Scientist: The target is an Hsp20/alpha crystallin family protein from a Hydrogenedentes bacterium, possibly just one domain: MTACAPQVATRYLIPRVNVVDEAERVVIEAELPGVAKADLSLEVKDGELTLVGKRANATREGHYIMRERAFADYRRVFALSNAIDPTRIEAEMKDGLLTVTLHKTDRVKPRKINVN

The starting binder is a nanobody, numbered sequentially along its chain: EVQLVESGGGQVETGGSLRLSCQASGSDFNSYNNAWFRQRPGKEREFVATINSDGIIKTYGSSVKGRFTISRDNAKSTVYLQMNSLKPEDTAVYYCYAARGSRTSWGQGTQVTVSS

Where does it sit?

Colleague: On the target's strands around Leu42 and Ala91, and loop residues including Lys37, Pro86 and Thr87. The nanobody's CDR2 and adjoining Tyr60 form backbone hydrogen bonds with target Leu42 and Val44, while framework Phe37 and Phe47 rest on the Pro86 loop. All structures and binding outcomes here are model predictions, not measurements.

Scientist: What does glutamate in place of the binder's Thr50, in CDR2, do?

Colleague: Predicted affinity falls sharply. Thr50 rests against target Thr87, whereas the variant has no reliable pose. A longer, charged side chain may not fit there.

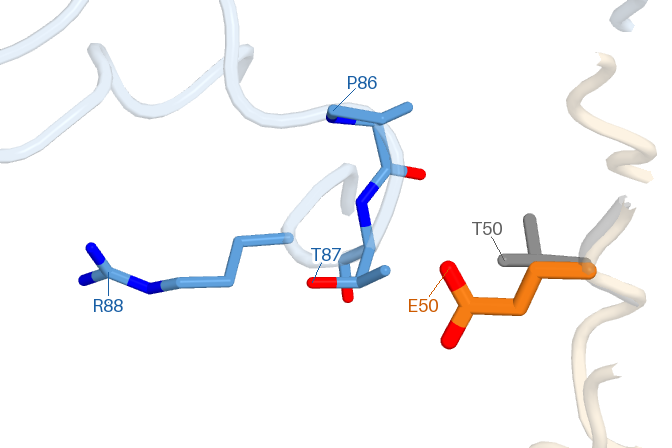
Glutamate replacing Thr50, overlaid on the earlier pose near Pro86, Thr87 and Arg88, with the old side chain gray, the new orange and target residues blue. Dashes in these pictures mark polar contacts in a single prediction; the discussion ignores those that don't recur across predictions.

Scientist: And isoleucine in place of Thr50, threonine in place of Ile56 and tyrosine in place of Lys58, all in CDR2?

Colleague: That is a much poorer predicted binder. Originally Ile56 lies against target Lys37 and Leu40, and both it and Lys58 pair with the target's backbone. The variant's placement is uncertain, and no single substitution can be blamed.

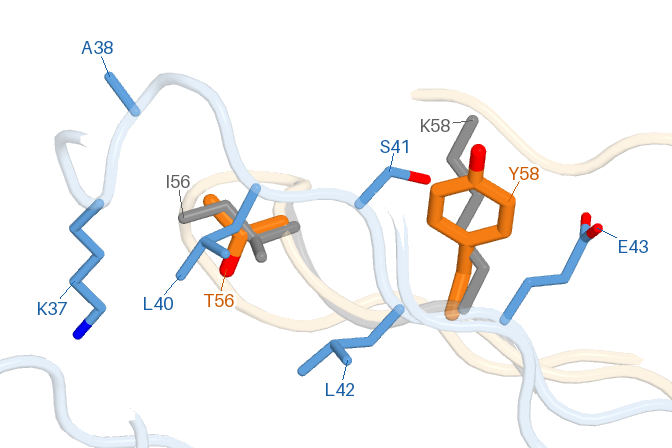
Thr56 and Tyr58 overlaid on the earlier pose beside target Lys37, Leu40 and Leu42.

Scientist: What about glycine in place of Asp54, in CDR2?

Colleague: The modelled interaction gets far weaker, with no dependable pose. Asp54 only grazes target Lys37, so contacts explain little. Glycine might loosen the loop or remove a useful charge attraction.

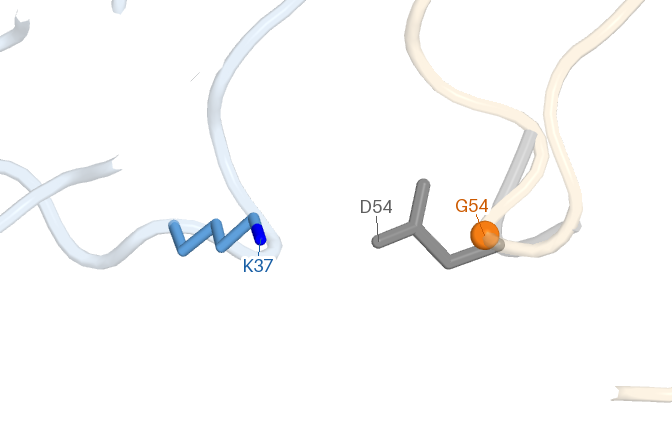
Glycine replacing Asp54, overlaid on the earlier pose near target Lys37.

Scientist: Glutamate in place of Thr59, at the end of CDR2?

Colleague: It is predicted to diminish binding greatly. Thr59 nestles against target Val44 and Pro86, a nonpolar patch that probably accommodates a carboxylate badly. No clear binding mode emerges.

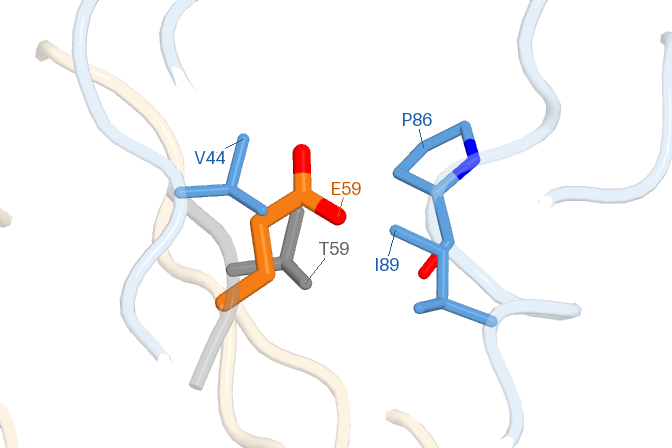
Glutamate replacing Thr59 near target Val44, Pro86 and Ile89.

Scientist: How does methionine in place of CDR2's Ile57 fare?

Colleague: It is inferior by the score. Ile57 fits among target Leu42, Ile89, Glu90 and Ala91, bridging both strands. Methionine leaves the pose uncertain, perhaps because this hollow prefers a compact, branched side chain.

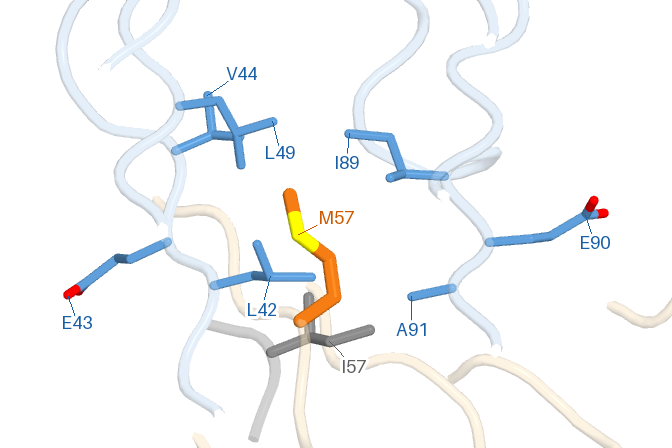
Methionine replacing Ile57 among target Leu42, Ile89, Glu90 and Ala91.

Scientist: Phenylalanine in place of Lys58?

Colleague: Predicted affinity drops steeply, and the model cannot place the binder with confidence. Lys58 bonds to target Leu42 and Val44 through its backbone, which phenylalanine could also do, so the contacts don't explain the loss.

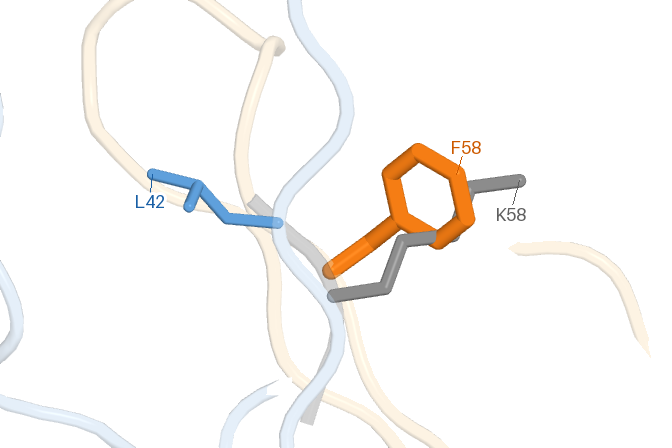
Phenylalanine replacing Lys58 beside target Leu42.

Scientist: And threonine in place of Ile56, alone?

Colleague: That makes a poorer predicted binder, without a trustworthy pose. Threonine keeps the branching but is smaller and more polar, so it probably covers target Leu40 and the hydrocarbon stem of Lys37 less well.

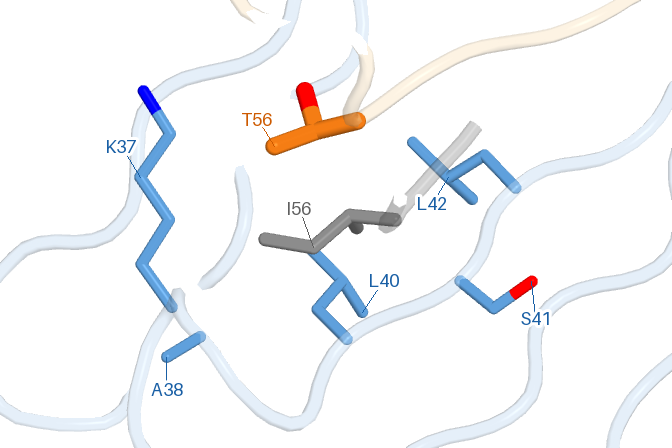
Threonine replacing Ile56 near target Lys37, Leu40 and Leu42.

Scientist: What happens with serine in place of Thr50?

Colleague: The modelled interaction gets much stronger, and this becomes the baseline. Where threonine leaned on target Thr87, serine hydrogen-bonds to the backbone of Pro86. Elsewhere, the binder's Asn33 gains a bond to Thr87's backbone, Asp54 settles against Lys37, and Ile56 reaches Ala91. Losing a methyl group may let the surfaces sit closer.

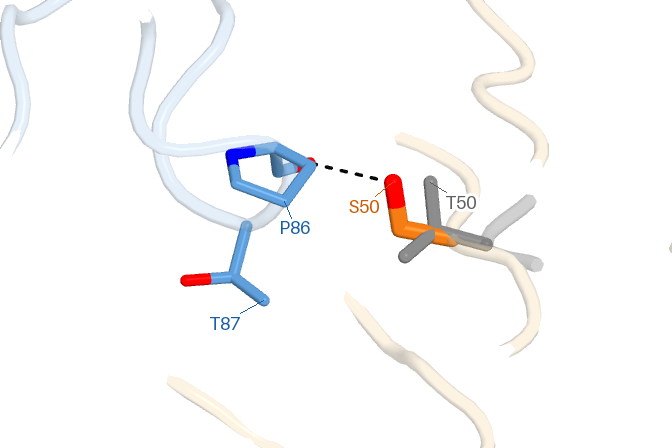
Serine replacing Thr50 beside target Pro86 and Thr87.

Scientist: From there, valine in place of Ile57, with proline in place of CDR3's Ala99?

Colleague: The pair is predicted to boost binding, and both carry forward. Valine keeps target Leu42 and Ile89 but gives up Glu90 and Ala91. Proline brushes Thr87 and Arg88, where alanine had no lasting contact. It may also stiffen CDR3, though this step cannot apportion the credit.

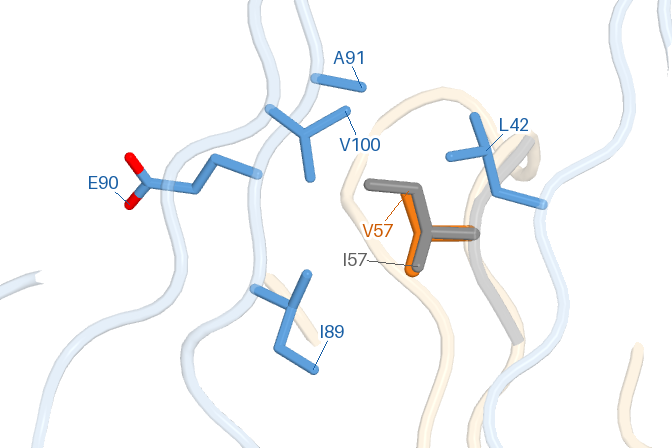
Valine replacing Ile57 near target Leu42, Ile89, Glu90 and Ala91.

Scientist: Isoleucine in place of CDR2's Asn52, plus valine in place of Thr59?

Colleague: Predicted affinity is essentially unchanged, so the baseline stays. Asn52 skims target Ile89, Glu90 and Ala91, while isoleucine rests on Ile89. Valine, shaped like threonine, keeps Val44 and Pro86, suggesting that Thr59's hydroxyl is dispensable.

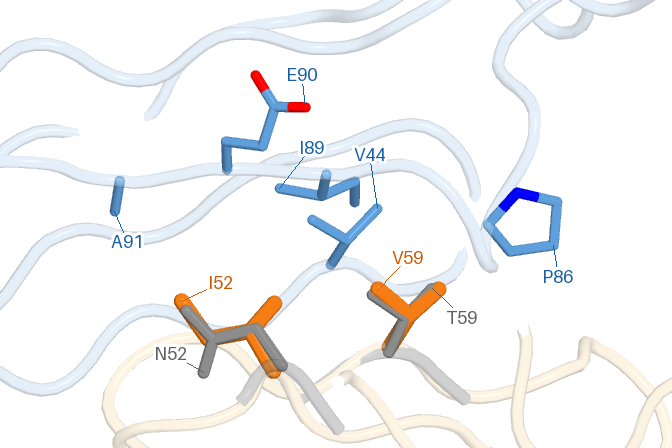
Ile52 and Val59 with target Val44, Pro86, Ile89, Glu90 and Ala91.

Scientist: What about aspartate in place of Asn52, leucine in place of Ile56 and histidine in place of Lys58?

Colleague: That is superior by the score and becomes the baseline. Asp52 turns asparagine's glancing contact into packing against target Glu90 and a hydrogen bond to Ala91's backbone. Leu56 retains Lys37 and Ala91 but loses Leu40 and the backbone bond to Leu42. His58 preserves the pairing with Leu42 and Val44, and the binder's Val57 now reaches Glu90 and Ala91. A firmer hold on that strand may help, but no substitution is isolated.

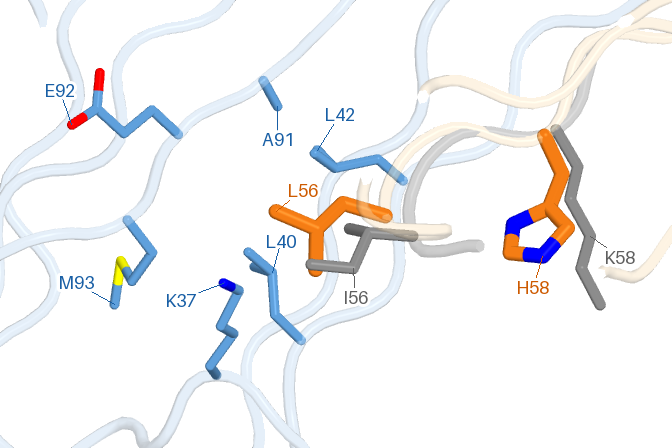
Leu56 and His58 near target Lys37, Leu40, Leu42 and Ala91.

Scientist: Aspartate in place of Ser50?

Colleague: Predicted binding diminishes sharply, with no settled pose. In this baseline, serine only lightly touches target Pro86 and Thr87. As with glutamate, burying extra bulk and charge against that loop is probably costly.

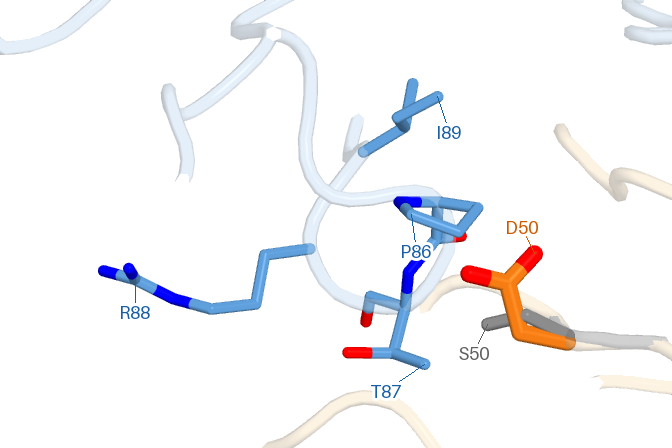
Aspartate replacing Ser50, overlaid on the earlier pose near target Pro86 and Thr87.

Scientist: And glycine in place of Ser50?

Colleague: The modelled interaction is about as strong, and serine stays. Glycine makes no persistent target contact, which suggests that leaving room matters more here than serine's hydroxyl.

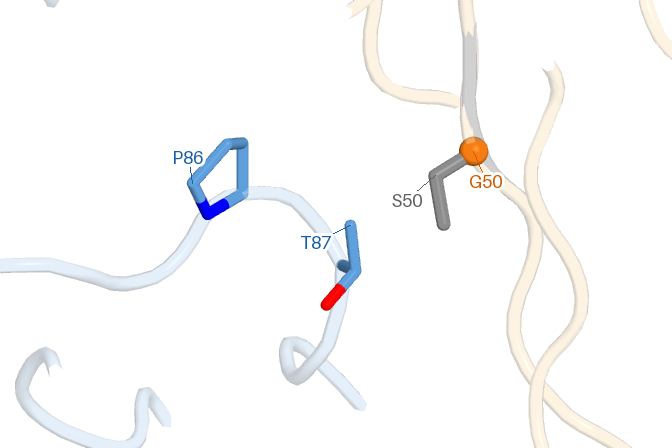
Glycine replacing Ser50 near target Pro86 and Thr87.

Scientist: Histidine in place of Ser50, with methionine in place of Val57?

Colleague: Together they are far inferior by the score, and the pose is unresolved. Histidine could crowd the target's Pro86 loop, while methionine, unfavorable earlier, may disrupt valine's fit between Leu42 and Ile89. Either or both could be responsible.

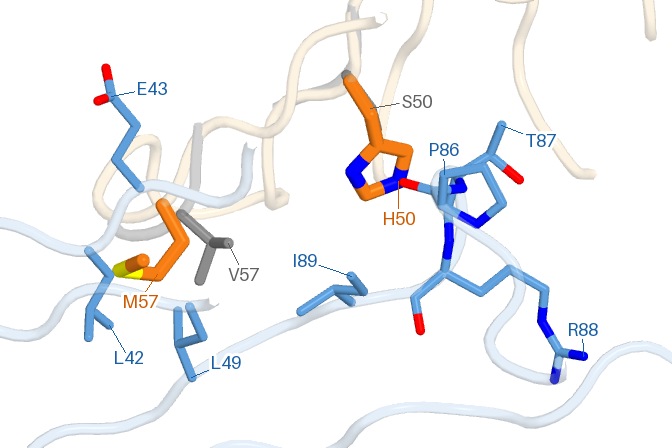
His50 and Met57 overlaid on the earlier pose near target Leu42, Pro86, Thr87 and Ile89.

Scientist: Aspartate in place of Val57, and tryptophan in place of Thr59?

Colleague: Predicted affinity falls a long way, leaving no credible pose. Aspartate would put charge where valine meets target Leu42 and Ile89, and tryptophan may overfill threonine's spot against Val44 and Pro86. Their effects can't be separated.

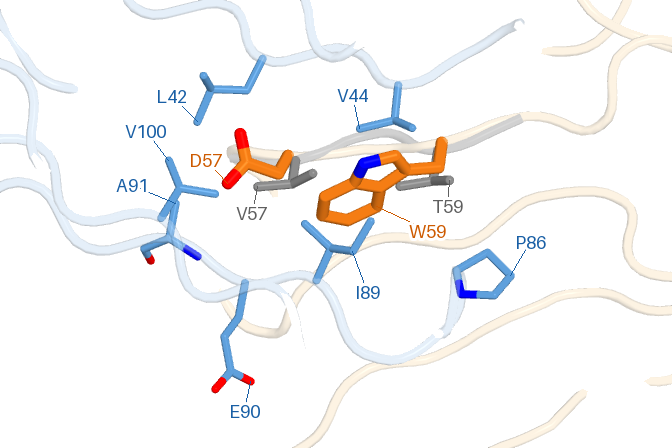
Asp57 and Trp59 overlaid on the earlier pose near target Leu42, Val44, Pro86 and Ile89.

Scientist: How about glutamate in place of Asp54, tyrosine in place of Val57 and serine in place of Thr59?

Colleague: This is a far poorer predicted binder, with an uncertain placement. In the baseline, Asp54 forms a salt bridge with target Lys37, which the longer glutamate might distort. Tyrosine may be too large for valine's hollow, and serine offers Val44 and Pro86 less surface. Any of these could contribute.

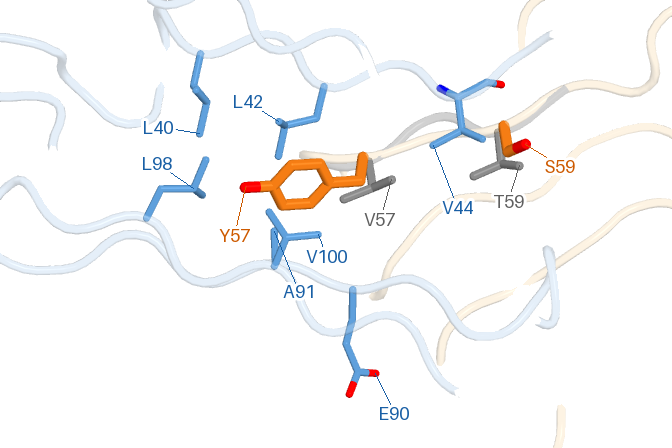
Tyr57 and Ser59 overlaid on the earlier pose near target Leu42, Val44 and Ala91.

Scientist: Which design is best overall?

Colleague: The one carrying Ser50, Asp52, Leu56, Val57, His58 and Pro99. It is a far better predicted binder than the start, with a confidently modelled interface: EVQLVESGGGQVETGGSLRLSCQASGSDFNSYNNAWFRQRPGKEREFVASIDSDGLVHTYGSSVKGRFTISRDNAKSTVYLQMNSLKPEDTAVYYCYAPRGSRTSWGQGTQVTVSS

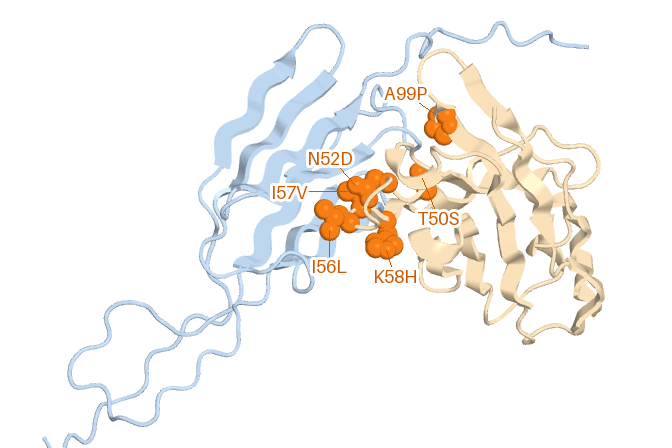
The final complex, target pale blue and binder pale orange, with side chains that differ from the start as orange spheres.

Scientist: So what does this target want from a binder?

Colleague: The predictions favor backbone pairing with target Leu42 and Val44, supplied by binder His58 and Tyr60. Beside that, they favor a compact, branched hydrophobic residue at binder position 57, threonine or perhaps valine at 59, and leucine or isoleucine at 56. Asp54 pairs with target Lys37, and Asp52 bonds to Ala91's backbone, though its separate benefit is unknown.

The target's loop from Pro86 to Arg88 is cradled by binder Ala35, Phe37, Phe47, Tyr97 and Pro99, with Asn33 bonding to the backbone of target Thr87 and Ile89. That loop appears to need room, so binder position 50 is best left as serine or glycine.

The predictions argue against acidic residues at 50 or 59, glycine at 54, threonine at 56, methionine at 57 and phenylalanine at 58. Bulky residues at 50 and large aromatics at 57 or 59 also look risky, although that evidence comes largely from combined substitutions.